# Fitting a helical minibinder to FliJ

How does a small protein grip a helical surface where oily side chains lie among charged and polar ones? It must cover the nonpolar groups while leaving their neighbours either a partner or access to water. That is the problem posed by this site on the flagellar protein FliJ from Bdellovibrionota.

Target sequence: MKKFRFRLQRVLDYRKLVKDERKRELLLANHKLRQVQKSLEDLQSAEQANLLQQEQVISAAQVYLKERFAERLQAMIVAQRLALIEAEKLLDQARDAYIEAAKDAQALETLRERKLEEYKQYLLAEDQKFLDELATQKGNTFEGKNHV

Starting binder, 94 residues: MDKKEELKEFLEETEARLNALIEIQIERLKRGASEEDVKEAMKEEKELFRAMLRAFANQNPDFSEEEAEKVVDKLFKGLREKFERLLKEYREKR

Here is the predicted structure of the unmutated complex.
């Protein structure tokens, strides 16, 4: 039998929904950052491997193709370095947004916990009042229970 | 440049590079390289191309990593088929 009702429960529920949304955005931002980090690492390894191949004796046409490939590889590395910077900025923004949403939800949760404790104390006081009234009406003493 | 045109240009450049790679590997066999050396070189080229195509997918949301892996597998299947054909032609001209 629960008579407790928190007057701001709908606001708390909304703040929890916002918090959950910010957490999902944070997880996506972190995943994107890891994808870009892995991609850049792979490209840098590929650049080193391609440079080592430049020592082979090859035709003039093959030299042209090798140089063209190296130019594209370097352009991709530059693009991924820029993408890394952007992914780091978005992660920081998502983290900050989550922290603020979590604080907002926690403030109302803390208030709800205080109101619930006040309600529990009210119920305990009402139970004690009933027991005292019962002891007075019957002439029996329930005061021996106070040692507990 | 349209991202579809950029991908097409990249794949054309990669195909030209793979054709040149096969010619280089045949010359290495003529000079006494083992088939193991050739397989390692092809594996290295596959990993290099995979890294580039994955980076392209990362930079272009309309092109997934799953599509990238299919492209890698298709091109390197074609690479192996071309290598076998050129090797057969070399052996017949000996």
């Amino acid at each position: 039998m629960k008579k407790f009702r928190f007057r701001l429960q709908r606001v708390l529920d909304y703040r929890k929904l916002v918090k959950d949304e910010r957490k999902r955005e944070l997880l996506l931002a972190n995943h994107k950052l890891r994808q870009v980090q892995k991609s850049l690492e792979d490209l840098q390894s590929a650049e080193q491997a391609n440079l080592l191949q430049q020592e082979q004796v090859i035709s003039a046409a093959q030299v042209y193709l090798k140089e063209r490939f190296a130019e594209r590889l370097q352009a991709m590395i530059v693009a991924q370095r820029l993408a890394l910077i952007e992914a780091e900025k978005l992660l920081d923004q998502a983290r900050d947004a989550y922290i603020e949403a979590a604080k907002d939800a926690q403030a109302l949760e803390t208030l709800r916990e205080r109101k619930l404790e006040e309600y529990k104390q009210y119920l305990l006081a009402e139970d004690q009042k009933f027991l005292d009234e019962l002891a007075t009406q019957k002439g029996n003493t329930f005061e021996g229970k106070n040692h507990v | 440049m349209d991202k579809k045109e950029e991908l097409k240009e990249f794949l054309e450049e990669t195909e030209a590079r793979l054709n040149a790679l096969i010619e280089i590997q045949i010359e290495r066999l003529k000079r006494g390289a083992s088939e193991e050396d050739v397989k390692e070189a092809m594996k290295e080229e596959k990993e290099l191309f995979r890294a580039m195509l994955r980076a392209f997918a990362n930079q272009n949301p309309d092109f997934s990593e799953e599509e990238a892996e299919k492209v890698v597998d298709k091109l390197f299947k074609g690479l192996r088929e071309k290598f076998e054909r050129l090797l057969k032609e070399y052996r017949e001209k000996r």

All structures and shifts in binding here come from computation, not experiment. Each variant is built on the running best and compared with it.

## Helix 1 and its neighbours on helix 2

Binder Arg17 hydrogen-bonds to target Asn50 and rests against target Phe69, while binder Glu44 has no lasting contact. If the running best acquires R17K and E44F, which way does predicted binding move?

Sharply downward, most likely. No reliable bound arrangement emerges, so contacts cannot show whether the shorter cation or the new aromatic ring is responsible.

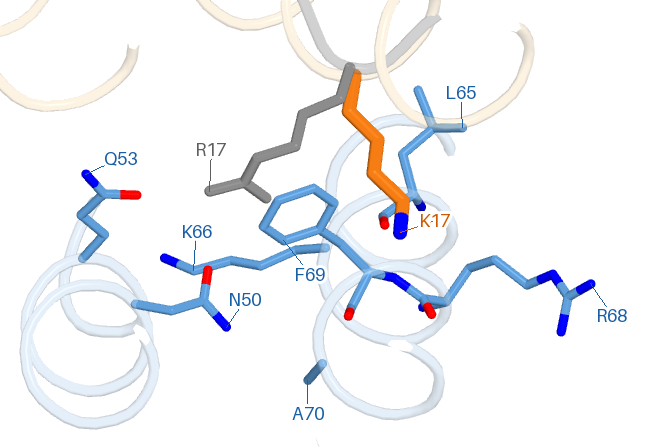
R17K is overlaid on the earlier pose, with the old side chain gray, the new one orange and target residues, including Asn50 and Phe69, blue. Throughout, dashed lines are the polar contacts of just the one model drawn; some don't hold up in repeat predictions, and the text doesn't count them.

Binder Ala16 lies against target Leu65. Is the A16V variant expected to bind less or more avidly than the running best?

Less avidly, and its placement on the target becomes uncertain. Valine is bulkier and less suited to helices than alanine, so crowding or strain is a plausible cause.

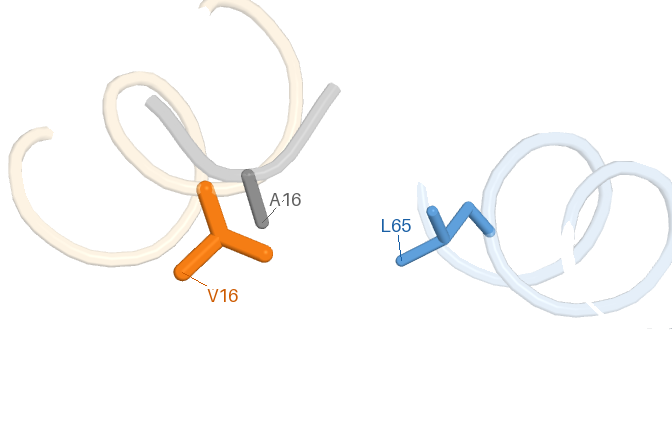
A16V is shown beside target Leu65.

Binder Phe10 touches target Arg72 and Met76, binder Arg17 meets target Asn50 and Phe69, and binder Arg54 forms a salt bridge with target Asp42. Are F10M, R17G and R54G together affinity-enhancing, affinity-reducing or affinity-neutral?

Strongly affinity-reducing, by prediction, with no dependable complex to inspect. The glycines remove contacting side chains and may loosen both helices, though no single edit can be blamed.

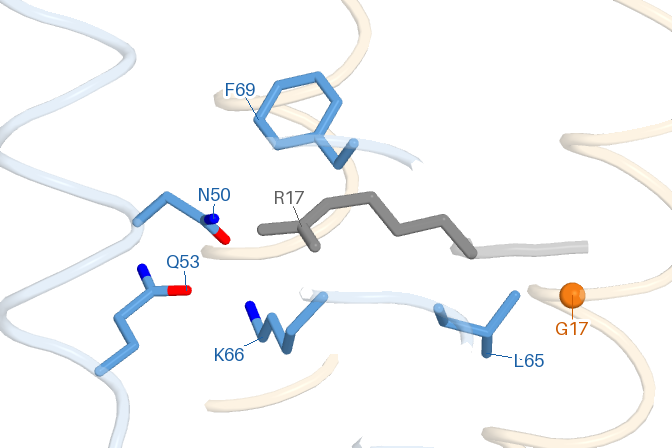
R17G is shown with target Asn50, Lys66 and Phe69.

Binder Glu6 only grazes target Arg72, as binder Glu45 does target Gln53 and Phe69. Does combining E6Y and E45L raise, lower or preserve binding?

It lowers predicted binding and leaves the docking unresolved. Perhaps these positions prefer polar side chains, but there are no contacts to confirm it.

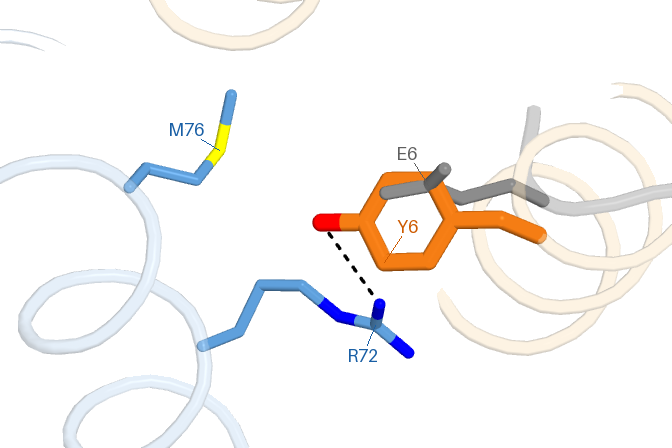
E6Y is shown with target Arg72 and Met76.

## Along helix 2

Binder Arg17 meets target Asn50 and Phe69, binder Glu45 brushes target Gln53 and Phe69, and binder Asn58 hydrogen-bonds to target Gln80 and, through its backbone, Lys32. Do R17K, E45K and N58Q together affect binding?

They don't appear to in the prediction, so the starting design remains the running best. Both lysines form salt bridges with target Glu55, and binder Lys45 takes over the bond to target Asn50. Binder Gln58 bonds to target Gln80 and the backbone of target Gln35. These exchanges may simply balance. Lysine at 17 is tolerated here, which casts some suspicion on E44F in the first variant.

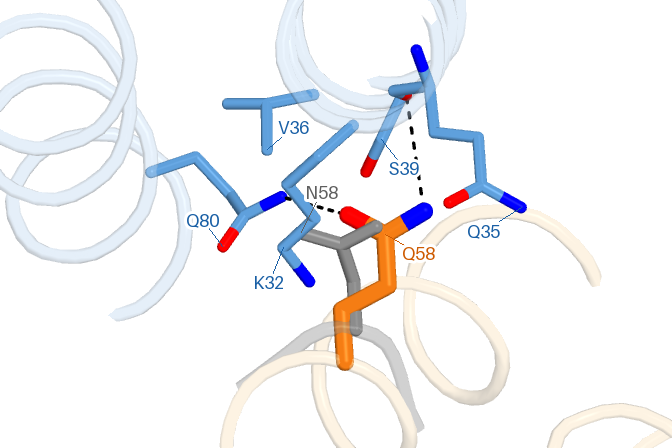
N58Q is shown with target Lys32, Gln35 and Gln80.

Binder Leu48 sits against target Ala46 and Phe69, while binder Glu44 has no steady partner. Would E44T with L48I be a gain or a loss for binding?

A large predicted gain, and both edits are carried forward. Binder Ile48 keeps leucine's partners and adds target Ala49 and Asn50, while binder Thr44 just reaches target Ala49. Isoleucine branches nearer the backbone, which may fit this patch better. Removing the charge at 44 may also help, so the credit stays with the pair.

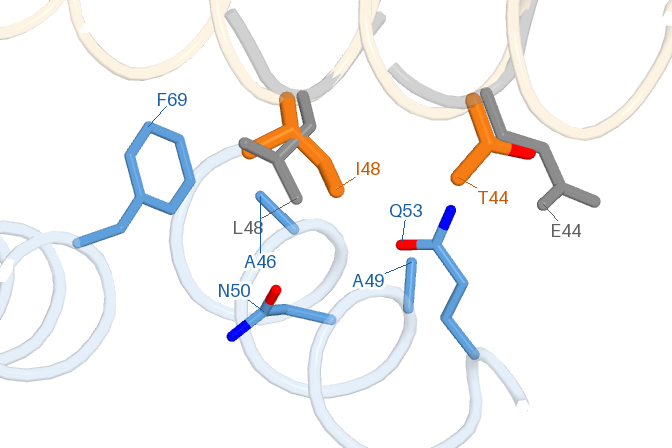
L48I and E44T are shown with target Ala46, Ala49, Asn50 and Phe69.

Binder Ala51 rests on target Asp42. Supposing the running best takes on A51M, in which direction does modelled binding go?

Downward, most likely. Binder Met51 adds target Ala46, and binder Ala41 and Thr44 engage target Gln53. However, binder Phe10 loses target Met76, and binder Ala55 loses target Gln80. The longer side chain may act as a wedge, trading contact at one end of the interface for contact at the other.

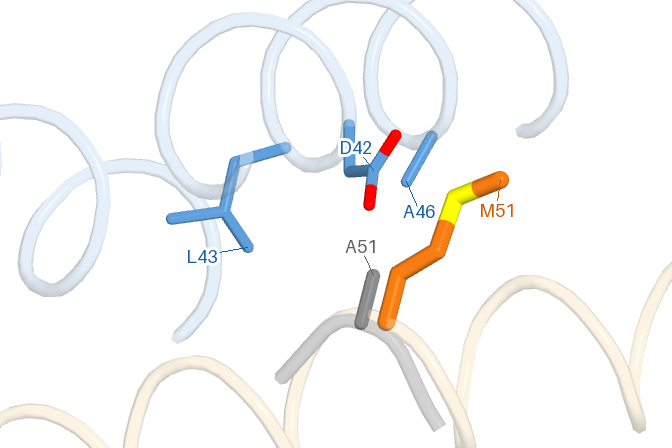
A51M is shown with target Asp42, Leu43 and Ala46.

In the running best, the backbone of binder Asn58 hydrogen-bonds to target Lys32. Would you expect the N58D variant to bind less or more avidly?

Less avidly, as computed. Aspartate keeps that bond and adds others to target Ser39 and Gln80, yet binder Phe10 and Ala55 again lose their hold on target Met76 and Gln80. The added hydrogen bonds may not repay the lost packing and the cost of drawing a charge out of water.

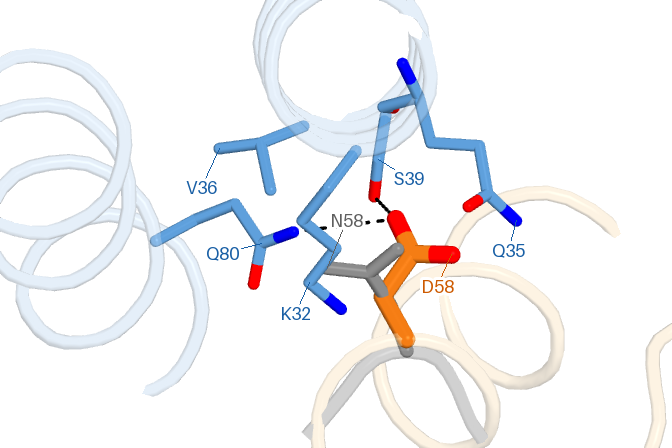
N58D is shown with target Lys32, Ser39 and Gln80.

Binder Glu45 lightly touches target Gln53 and Phe69. How would you categorise E45Q: affinity-enhancing, affinity-reducing or affinity-neutral?

Affinity-enhancing, by prediction, so it joins the running best. Binder Gln45 only skims target Asn50, Gln53 and Phe69. Elsewhere, binder Arg17 trades target Asn50 for a salt bridge with target Glu55 and contact with target Lys66, and binder Leu21 also reaches that glutamate. Removing a negative charge while keeping a polar side chain plausibly lets the target's acidic group approach.

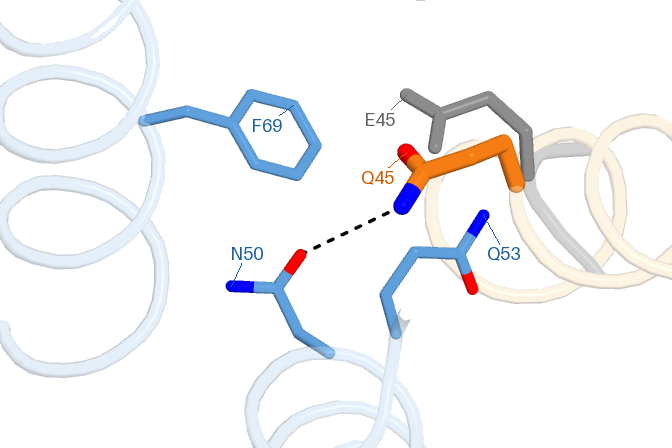
E45Q is shown with target Asn50, Gln53 and Phe69.

## The edges of the interface

Binder Glu23 grazes target Gln62, and the backbone of binder Ala41 hydrogen-bonds to target Gln53. Would E23D with A41G be a gain or a loss?

Neither one, in the prediction, and the edits are left behind. Both contacts persist, probably because one is marginal and the other needs no side chain.

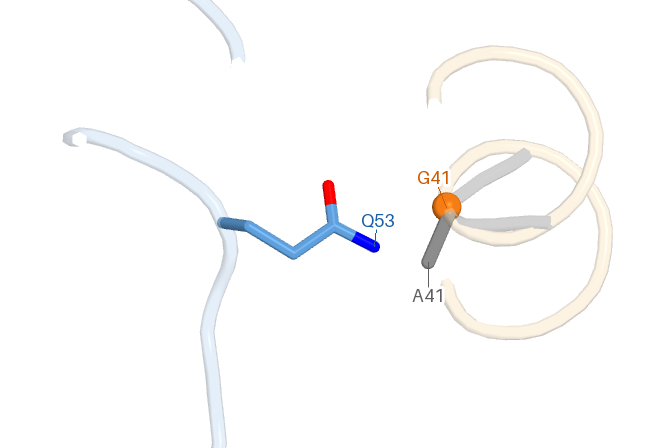
A41G is shown beside target Gln53.

Binder Glu6 now has no stable contact with the target. If the running best acquires E6L, where does predicted binding move?

Probably nowhere; it stays flat, and the edit is not kept. Leucine finds no partner either, which suggests that this position lies outside the working interface and need not be polar.

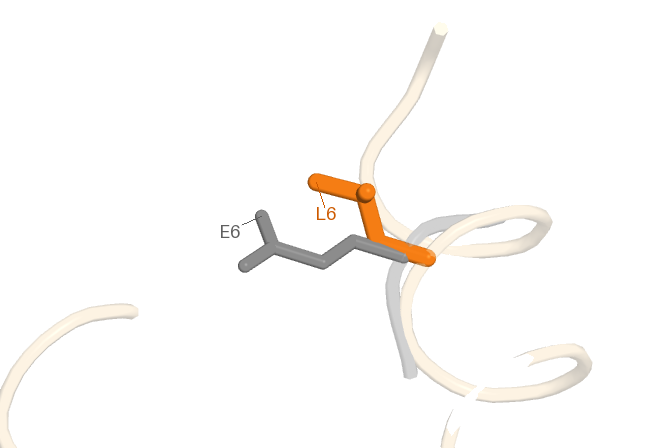
E6L is shown with no target residue near enough to draw.

## Across both helices

Binder Ile24 touches target Glu55 and Gln62, and binder Ile48 covers target Ala46, Ala49, Asn50 and Phe69. Binder Asn58 bonds to target Lys32 and Gln80. Does a variant with I24K, I48V and N58H bind less or more avidly?

Far less avidly, as modelled. Binder Val48 gives up target Ala49 and Asn50. Binder Lys24 pairs with target Glu55 but leaves target Gln62, and binder His58 swaps its hydrogen bonds for contact with target Gln35. Binder Arg17 and Leu21 also lose the contacts that came with E45Q. Valine may be too short for its patch, although any of the edits could contribute.

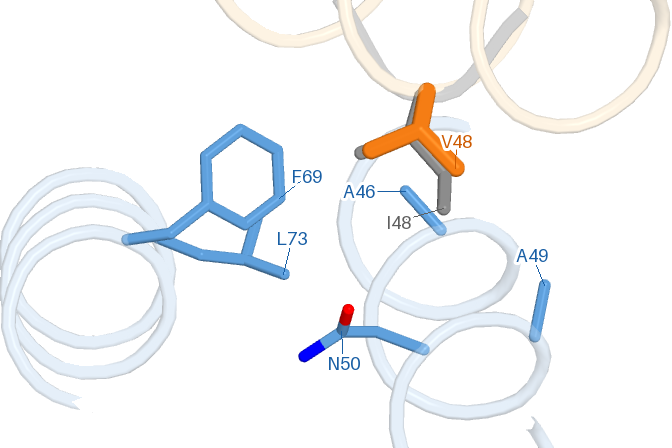
I48V is shown with target Ala46, Ala49, Asn50 and Phe69.

Binder Arg17 pairs with target Glu55 and leans on target Lys66 and Phe69, while binder Glu27 touches target Val57. Do R17H and E27H together raise, lower or preserve binding?

They preserve predicted binding, and the running best stands. Binder His17 retains only target Phe69, and binder His27 moves to target Ile58. Binder Gln45 gains a hydrogen bond to target Gln53, while other contacts with target Gln54 and Glu55 disappear. The salt bridge at 17 therefore seems dispensable.

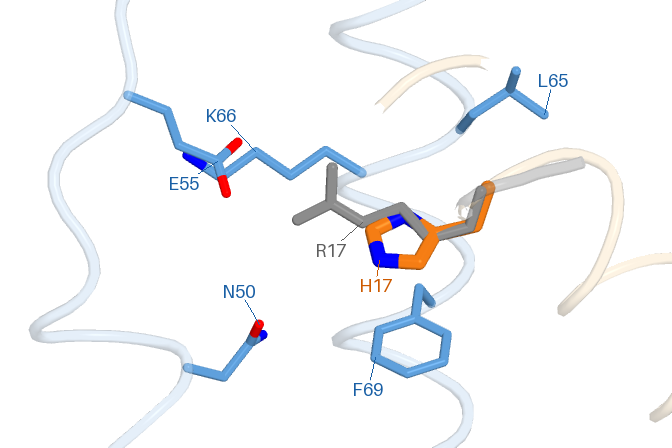
R17H is shown with target Glu55, Lys66 and Phe69.

Binder Glu27 still rests on target Val57. Does E27H alone affect how the binder binds?

It doesn't appear to in the computation, and it is not adopted. Histidine again meets target Ile58, while binder Arg31 loses target Val57, apparently an even exchange. Comparison with the previous variant suggests that R17H is also roughly neutral.

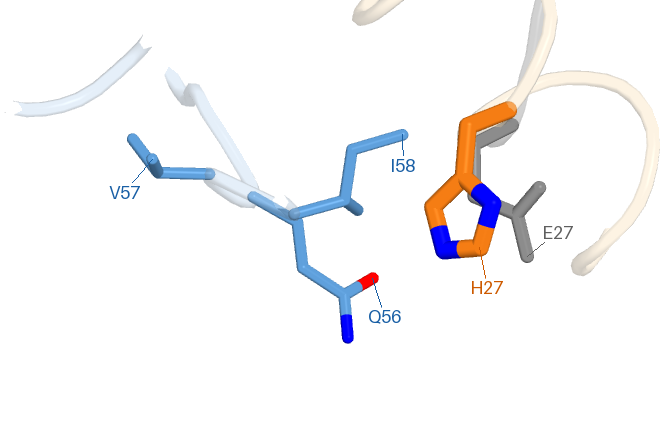
E27H is shown with target Gln56, Val57 and Ile58.

Binder Phe10 lies on target Arg72 and Met76, binder Arg17 engages target Glu55, Lys66 and Phe69, and binder Asn58 bonds to target Lys32 and Gln80. Would F10I, R17H and N58V together be a gain or a loss?

A predicted gain, and all three are kept. Binder Ile10 retains both partners, and binder His17 touches target Lys66 and Phe69. Binder Val58 keeps the backbone bond but exchanges target Gln80 for target Val36. Binder Glu9 gains a salt bridge with target Arg72, while some contacts with target Gln54 and Val57 lapse. The new nonpolar contact at 58 or a better fit around the smaller residue at 10 may explain the gain, but neither is tested alone.

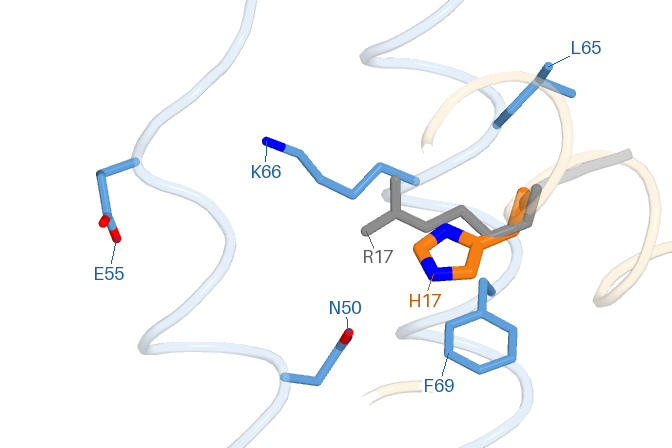
R17H is shown among target Asn50, Glu55, Leu65, Lys66 and Phe69.

## The whole interface

This last variant is the overall best. It carries F10I, R17H, E44T, E45Q, L48I and N58V, has a confidently modelled interface and is predicted to bind far better than the start.

Final sequence: MDKKEELKEILEETEAHLNALIEIQIERLKRGASEEDVKEAMKTQKEIFRAMLRAFAVQNPDFSEEEAEKVVDKLFKGLREKFERLLKEYREKR

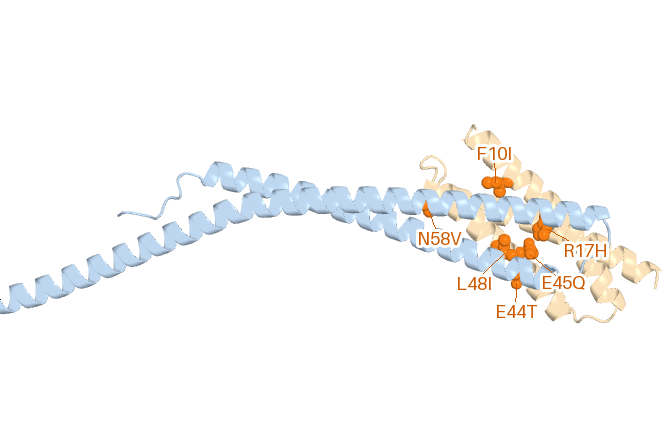
The final complex shows the target in pale blue, the binder in pale orange and the side chains that differ from the start as orange spheres.

The predictions favor a nonpolar centre around target Phe69, covered by binder Ile48 and Met52 and flanked by His17. Isoleucine reaches more of its patch than leucine or valine, while position 17 accepts arginine, histidine or, in one setting, lysine. The best design extends the nonpolar contact with binder Ile10 and Val58, though the evidence for all these choices comes from combined edits.

Around the centre, the predictions favor neutral, polar glutamine at binder position 45 and small alanines at 16 and 51. Binder Glu9 and Glu13 complement the target's arginines, and binder Gln59 bonds to target Gln80. They disfavor extra bulk at 16 or 51, aspartate at 58 and, less certainly, glycine in place of contacting side chains within the helices.